# Mutating an antibody Fv against a SiaC family protein

The target was a SiaC family regulatory phosphoprotein domain-containing protein from Cytophagales.

Target sequence: MDTLYLEATKYTPEVKLDADKGIFELMGSMYPEYCEEFLQPVLAWFGVYRNRPNRETKVSIRLEYINTDCTRTLYNLFLTLKKIPNTRVVWLYPTEGGKDMKEMGEDYAEDLDLPFEIKNVGK

Starting Fv, with heavy (HC) and light (LC) chains each numbered sequentially: VH: DVQLQESGPSLVKPSQTLSLTCSVTGDSIYFKAWSWIRKFPGNRLEYMGFVGRLGITFYNPSLKSRISITRDTSKNQYYLDLNSVTTEDTATYYCANRLFEYWGQGTLVTVSA VL: DIVLTQSPATLSVTPGNSVSLSCRASQSVNKLLHWYQQKSHESPRLLIKYADTRFSGIPSRFSGSGSGTDFTLSINSVETEDFGMYFCQQGLDLPYTFGGGTKLEIK

Folding the sequences together gives this model.
């Protein structure tokens, strides 16, 4: 399965999806003008990945900021991940200024029947 | 101890809006996602949709955009509105949490002229 | 939508005997398959979640098994309070869907 790498921008997170290495990461901020267009390659990648997933899939997400439009699109990503057996999300939030992101992760965990691990990463 | 109770009319005329209330005690609705389910004559259960903490809703496409689920955290209540009802909407309506661990007792709503 | 087919539609059993109820999904639901009991004039009651995990307060005579498309609810030594309807429900895809039910009745 091909690796997906998207370089971080001011408005979008870095994306690293590498099934062979077991790396599934979104890191940065997410407030592009068109969130569905930004996340479409990620959704498509997981759409193919789910046909032959790893034994375990741990998706790590650390967002410094996410806008309202992206909240729904990210929810749709999690619905896709839910279909992949043995998948969980590690939701990472910083200590400083991270209260809103911690609560966001808790909101997703409650709204989804998908395992979330909500972790403080300092800073 | 979480308890859910449906309330609203037992009889609604065709083309009107069916409006139901779910009252929740023993927990705050703010922290959870909440669902409506209905059971038709003949024991067929249908998931209608939910409202969650993120302000995200899901509505079953079978309801063709006739449905709205809203909440009022100050009253610890959430609501179902089903527009343009027909006799095919006659059912027992249940409120439940999103994972269907806790159900209300159900309320029979008959749609009849 | 994912279709859940329950069989048999009706199952007659003498109290004390054991029974198995089947639920088959039209496509894989992994382990997100849940079982409910509904007695006459009552609301549904969650019995088993995630195919095989008993919900809090459910007697040990109830057990579940399966993954993917084929699931079984087992009731060991049926008691008189167990008669009623049993439904399976998939929690993988929206809209969530229910099976047509199995009626468990005396005899």
């Amino acid at each position: 399965m091909d690796t997906l790498y998207l370089e971080a921008t001011k408005y979008t997170p870095e994306v690293k999806l590498d099934a062979d290495k077991g790396i599934f990461e979104l890191m940065g901020s997410m407030y592009p003008e068109y969130c569905e267009e930004f996340l479409q390659p990620v959704l498509a990648w997981f759409g193919v990945y789910r046909n032959r997933p790893n034994r375990e899939t741990k998706v790590s997400i650390r967002l410094e900021y996410i806008n309202t439009d992206c909240t729904r699109t990210l929810y749709n990503l999690f619905l896709t991940l839910k279909k992949i057996p043995n998948t969980r999300v590690v939701w990472l939030y910083p200590t400083e200024g991270g209260k809103d992101m911690k609560e966001m992760g808790e909101d997703y965990a409650e709204d989804l029947d998908l395992p979330f691990e909500i972790k403080n990463v300092g800073k | 101890d979480v308890q859910l109770q449906e309330s609203g009319p037992s009889l609604v005329k065709p083309s009107q809006t069916l409006s139901l209330t779910c009252s929740v005690t023993g927990d705050s609705i703010y922290f959870k996602a909440w669902s409506w389910i209905r059971k038709f004559p003949g024991n067929r259960l249908e998931y209608m949709g939910f409202v969650g903490r993120l302000g995200i809703t899901f509505y079953n496409p079978s309801l063709k955009s006739r449905i709205s689920i809203t909440r009022d955290t100050s009253k610890n209540q959430y609501y179902l509105d089903l527009n343009s009802v027909t006799t095919e909407d006659t059912a027992t309506y249940y409120c439940a949490n999103r994972l269907f661990e806790y159900w209300g007792q159900g309320t029979l709503v008959t749609v009849s002229a | 939508d994912i279709v859940l087919t329950q069989s048999p539609a009706t199952l007659s059993v003498t109290p004390g005997n054991s029974v198995s109820l089947s639920c088959r999904a039209s496509q894989s639901v992994n382990k997100l398959l849940h079982w409910y009991q509904q007695k006459s004039h009552e609301s549904p009651r969650l019995l088993i979640k995630y195919a095989d995990t008993r919900f809090s307060g459910i007697p040990s005579r109830f057990s579940g098994s399966g993954s993917g498309t084929d699931f079984t609810l087992s009731i060991n030594s049926v008691e008189t309070e167990d008669f009623g309807m049993y439904f399976c429900q998939q929690g993988l895809d929206l809209p969530y869907t229910f099976g047509g039910g199995t009626k468990l009745e005396i005899k």

Every structure and effect below was computed, and none was confirmed by experiment.

## HC Leu54→Ile/Arg98→Ala

HC Leu54 rested against target Thr71, Met104, Asp107 and Tyr108, while HC Arg98 hydrogen-bonded to the target backbone at Glu110, Asp111 and Leu112. The model said these mutations weakened the interface. No reliable binding arrangement emerged, perhaps because alanine cannot supply arginine's hydrogen bonds.

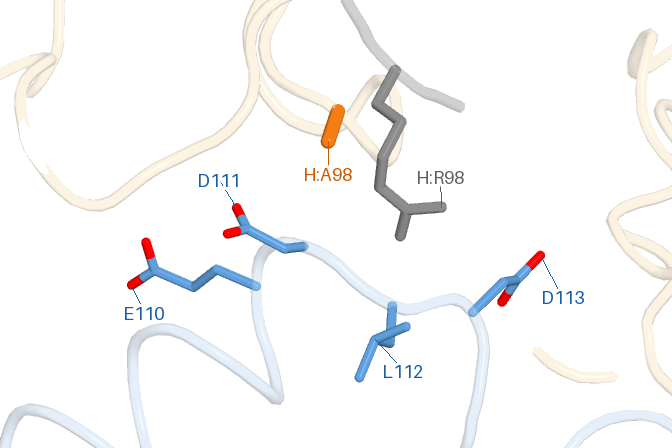
HC Arg98→Ala near target Glu110 to Asp113, with the old side chain gray, the new one orange and target residues blue. Only one of the repeated predictions is pictured each time, with dashes for its possible hydrogen bonds; the text follows the consensus of the predictions, so the two can differ.

## HC Arg53→Phe/Ile56→Trp

HC Arg53 formed a salt bridge with target Asp107, and HC Ile56 lay against target Arg72 and Tyr75. The variant's predicted affinity decreased sharply. Its placement was uncertain, but losing a complementary charge or adding aromatic bulk could have been responsible.

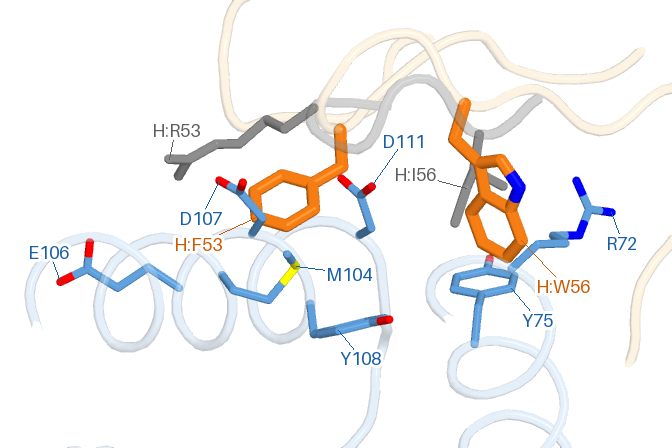
HC Arg53→Phe/Ile56→Trp overlaid on the baseline pose, near target Arg72, Tyr75 and Asp107.

## HC Thr57→Pro/LC Asn30→Leu

HC Thr57 made a backbone hydrogen bond to target Arg72, and LC Asn30 bonded to the backbone of target Lys83. This variant was predicted to bind better and became the baseline.

HC Pro57 had no stable target contact, but LC Leu30 met target Pro85. HC Arg53 also reached target Glu106, and HC Leu54 replaced HC Ile56 against target Tyr75. The new packing may have outweighed the lost hydrogen bonds, though neither mutation was tested alone.

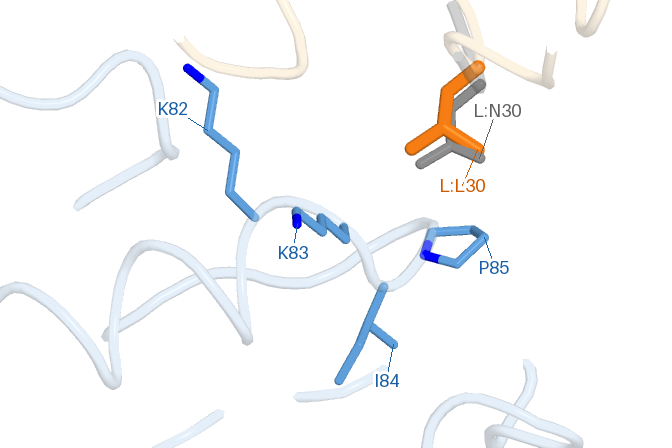
LC Asn30→Leu beside target Lys82 to Pro85.

## HC Leu54→Ile/LC Leu30→Ile

HC Leu54 now touched target Tyr75, Asp107, Tyr108 and Asp111, and LC Leu30 touched target Pro85. The computed verdict on binding was strongly unfavorable. The model found no convincing complex. Isoleucine branches nearer the backbone than leucine, so shape may have mattered at either site.

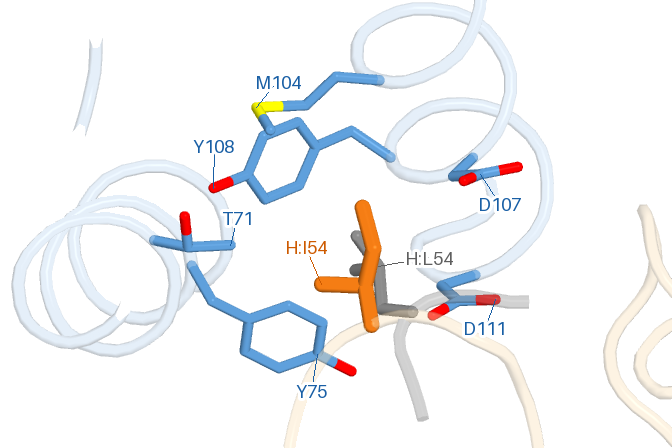
HC Leu54→Ile among target Tyr75, Asp107, Tyr108 and Asp111.

## LC Leu30→Ile/Leu94→Arg

These leucines contacted target Pro85 and Leu79, respectively. The modelled interaction lost much of the baseline's strength, and its geometry was unresolved. Isoleucine may have fitted poorly, or arginine may have been unwelcome near the target's Lys82 and Lys83.

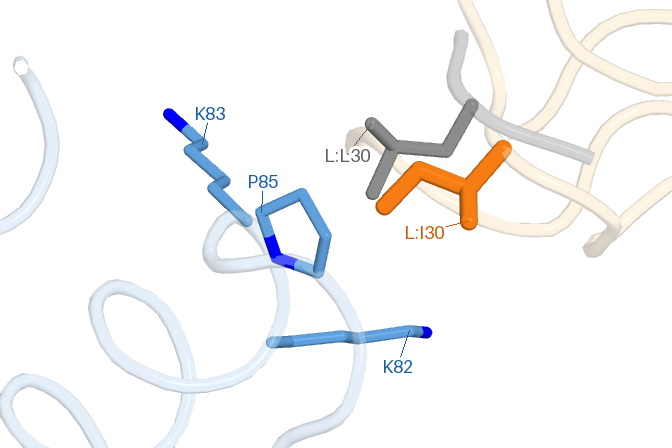
LC Leu30→Ile near target Lys82, Lys83 and Pro85.

## LC Gly91→Lys/Leu94→Met

The backbone of LC Gly91 hydrogen-bonded to target Lys82, while LC Leu94 touched target Leu79. According to the model, the pair weakened the interface.

LC Lys91 kept the backbone bond, and both it and HC Arg98 gained salt bridges to target Asp113. However, LC Met94 made no lasting contact, and HC Leu54 lost its hold on target Asp111. The added charge pairs apparently did not repay the losses.

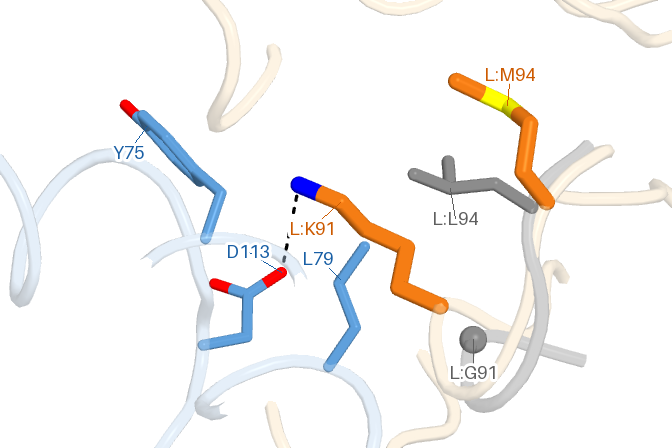
LC Gly91→Lys/Leu94→Met with target Tyr75, Leu79 and Asp113.

## HC Tyr30→Phe/LC Tyr50→Phe

HC Tyr30 had no consistent target contact, whereas LC Tyr50 leaned on target Asp113 and hydrogen-bonded to it. Predicted affinity fell steeply, with no dependable pose. Removing the hydroxyl that bonded to the aspartate was the likelier cause.

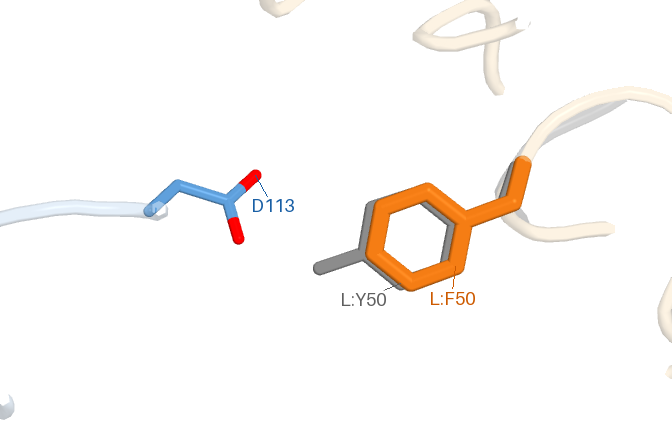
LC Tyr50→Phe overlaid on the baseline pose beside target Asp113.

## HC Phe50→Gly/Leu99→Trp

HC Phe50 grazed target Tyr75 and Asp111, and HC Leu99 sat against target Asp113. This variant was expected to bind far worse. It could not be placed confidently. Glycine may have left a cavity, or tryptophan may have crowded the target loop.

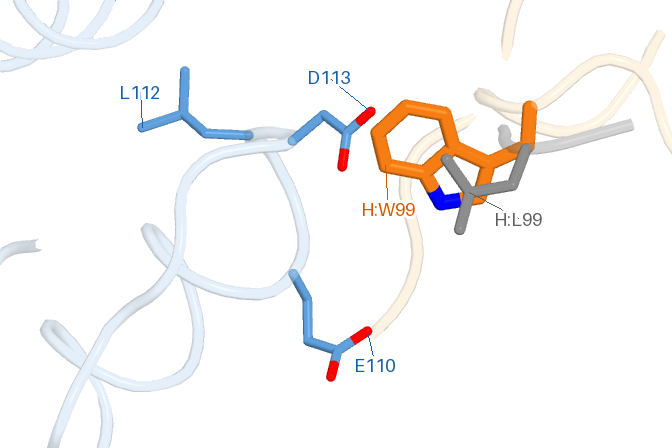
HC Leu99→Trp near target Glu110, Leu112 and Asp113.

## LC Leu30→Met/Leu92→Val

LC Leu30 contacted target Pro85, and LC Leu92 lay along target Lys82 and Lys83. The predicted effect on binding was very unfavorable, and no clear arrangement appeared. Valine may have been too short to reach the lysines' hydrocarbon stems, or methionine too flexible to pack well.

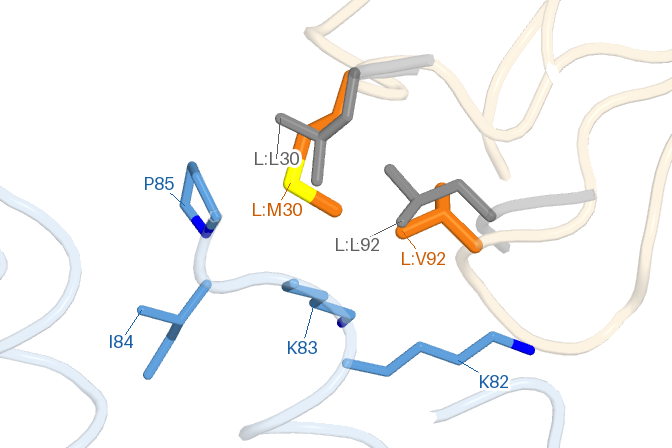
LC Leu30→Met/Leu92→Val beside target Lys82 to Pro85.

## LC Leu32→Tyr

LC Leu32 only brushed target Lys82 and Asp113. With tyrosine, the modelled interaction gained greatly in strength, and the mutation was carried forward.

LC Tyr32 packed against target Lys82, and HC Phe50 settled onto target Asp111. This lone mutation earned the credit, probably because its longer, flat side chain covered a lysine stem that leucine had scarcely reached.

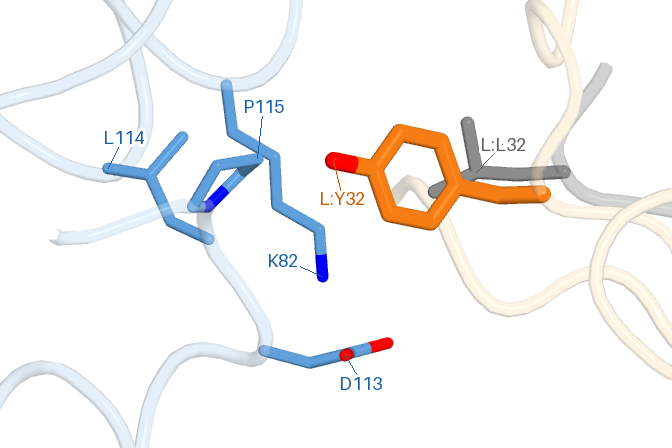
LC Leu32→Tyr with target Lys82, Asp113, Leu114 and Pro115.

## HC Tyr30→Ile/LC Asp93→Asn

HC Tyr30 lightly touched target Glu103, and LC Asp93 formed a salt bridge with target Lys83. The model indicated a much weaker interface.

HC Ile30 made no persistent contact, LC Asn93 merely skimmed the lysine, and HC Leu54 lost its backbone bond to target Asp111. Asparagine keeps aspartate's size without its charge, making the lost salt bridge a plausible cause.

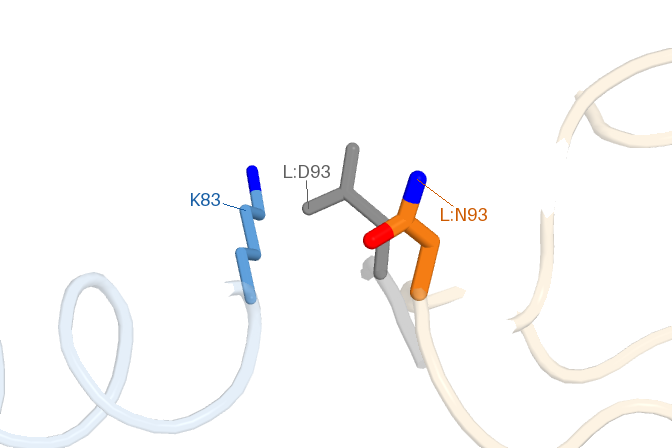
LC Asp93→Asn beside target Lys83.

## HC Gly52→Lys

HC Gly52 made marginal contact with target Asp111. The variant's computed affinity decreased greatly. No trustworthy pose was found, suggesting that lysine was too large for this space despite its complementary charge.

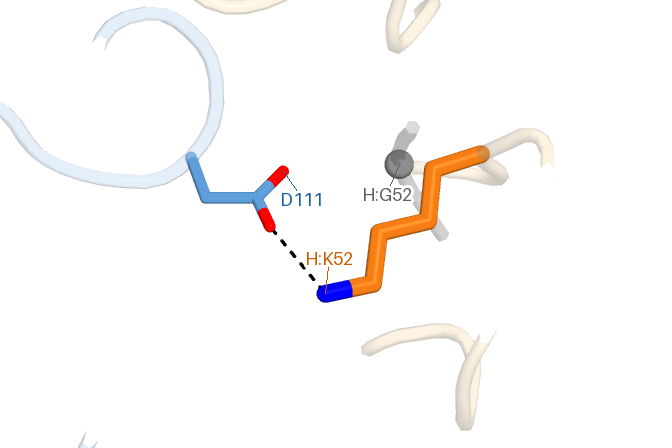
HC Gly52→Lys beside target Asp111.

## HC Gly52→Ser/LC Leu94→Asn

HC Gly52 sat at the edge of target Asp111, and LC Leu94 by now only grazed target Tyr75 and Leu79. This variant was predicted to bind better, and both mutations entered the baseline.

HC Ser52 hydrogen-bonded to target Asp111. LC Asn94 had no stable contact, but HC Phe58 gained packing against target Tyr75 and Leu79. These gains seemingly outweighed contacts lost by HC Leu54 and Arg98. Serine probably fitted where lysine could not, although either mutation could have driven the improvement.

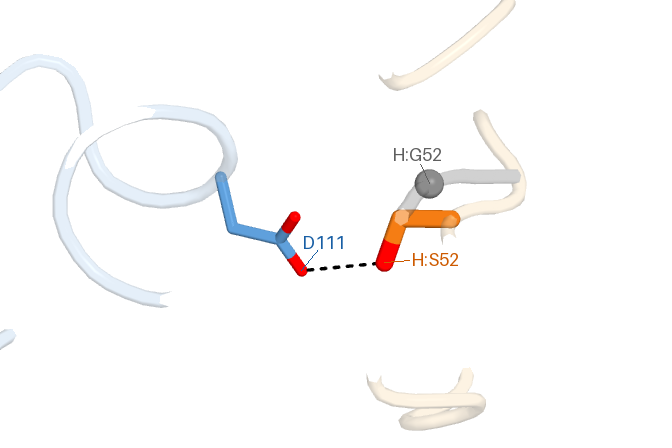
HC Gly52→Ser beside target Asp111.

## HC Ala33→Gly/LC Asp93→Asn

HC Ala33 held target Glu110 through packing and a backbone hydrogen bond, while LC Asp93 paired with target Lys83. The computed call on binding was strongly unfavorable.

HC Gly33 only brushed target Asp111, LC Asn93 hardly reached the lysine, and HC Arg53 lost a salt bridge to target Glu103. Neutralizing the aspartate was again suspect, though glycine's flexibility may have contributed.

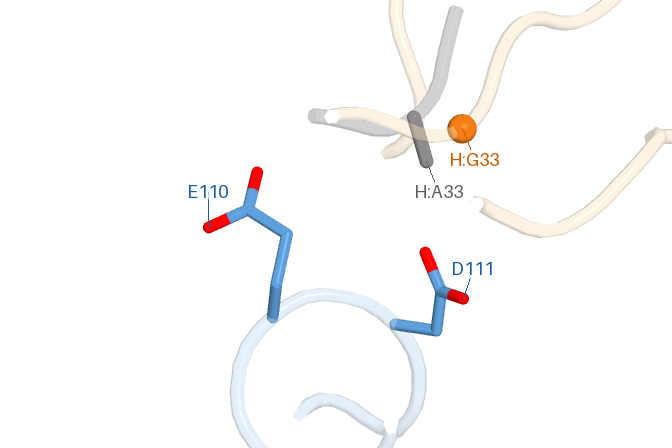
HC Ala33→Gly near target Glu110 and Asp111.

## HC Arg53→Val/LC Asp93→Thr

HC Arg53 formed salt bridges with target Glu103 and Asp107, as LC Asp93 did with target Lys83. The predicted interaction fell far below the baseline in strength. The model settled on no arrangement, plausibly because both chains had lost charge pairing.

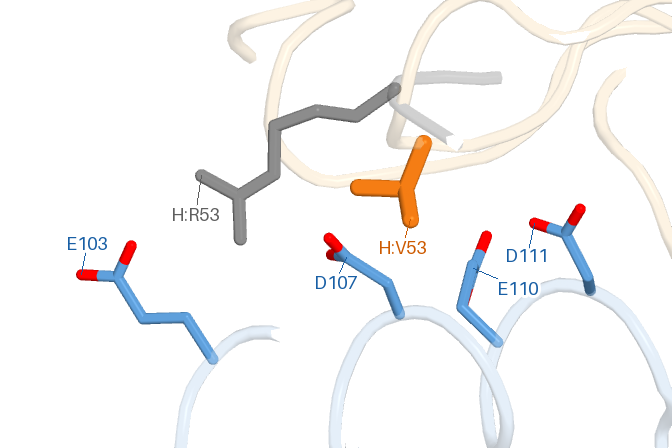
HC Arg53→Val overlaid on the baseline pose, near target Glu103, Asp107, Glu110 and Asp111.

## HC Lys32→Tyr/LC Lys31→Gln

HC Lys32 lay against target Glu110, and LC Lys31 had no regular target partner. In the model, these mutations greatly weakened the interface.

HC Tyr32 scarcely reached the glutamate, and LC Gln31 remained unengaged. HC Arg53 lost its bridge to target Glu103, while HC Leu54 and Phe58 lost some packing. Removing positive charge near an acidic surface may have been costly.

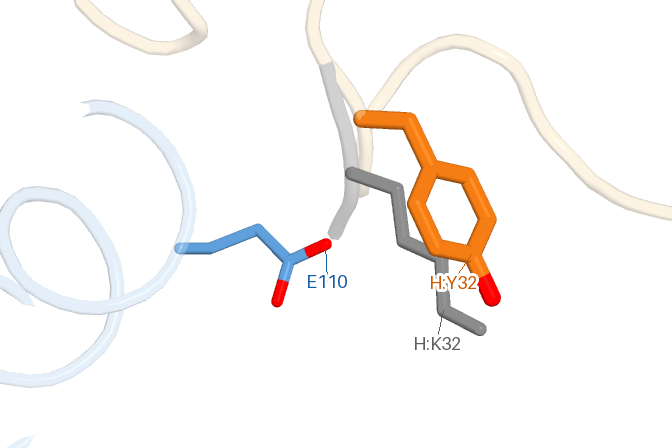
HC Lys32→Tyr beside target Glu110.

## The final design and what the target favored

The best design combined HC Gly52→Ser/Thr57→Pro with LC Asn30→Leu/Leu32→Tyr/Leu94→Asn. It had a confidently modelled interface and was predicted to bind far better than the start.

Final sequence: VH: DVQLQESGPSLVKPSQTLSLTCSVTGDSIYFKAWSWIRKFPGNRLEYMGFVSRLGIPFYNPSLKSRISITRDTSKNQYYLDLNSVTTEDTATYYCANRLFEYWGQGTLVTVSA VL: DIVLTQSPATLSVTPGNSVSLSCRASQSVLKYLHWYQQKSHESPRLLIKYADTRFSGIPSRFSGSGSGTDFTLSINSVETEDFGMYFCQQGLDNPYTFGGGTKLEIK

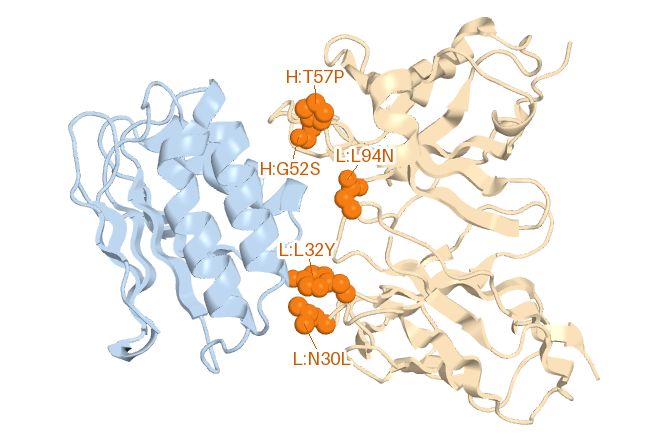
The whole final complex, with the target pale blue, the binder pale orange and mutated side chains as orange spheres.

Along the target's acidic helix, from Glu103 to Asp111, the predictions favored positive side chains at HC 32, 53 and 98, alanine at HC 33, and a small hydrogen-bond donor at HC 52. Hydrophobic HC Leu54, Ile56 and Phe58 covered target Tyr75 and its neighbors.

Around target Lys82, Lys83 and Pro85, they favored leucines at LC 30 and 92, a backbone hydrogen bond from LC Gly91, and a negative charge at LC 93. Tyrosine at LC 32 had the clearest support. In the final complex it packed on target Lys82 and bonded to the backbone of target Asp113, a residue also held by LC Tyr50 and HC Leu99.

The predictions disfavored a long lysine at HC 52. Less certainly, because those mutations came in pairs, they also disfavored removing the salt bridges of HC Arg53 or LC Asp93, deleting the LC Tyr50 hydroxyl, and swapping well-packed leucines for β-branched residues.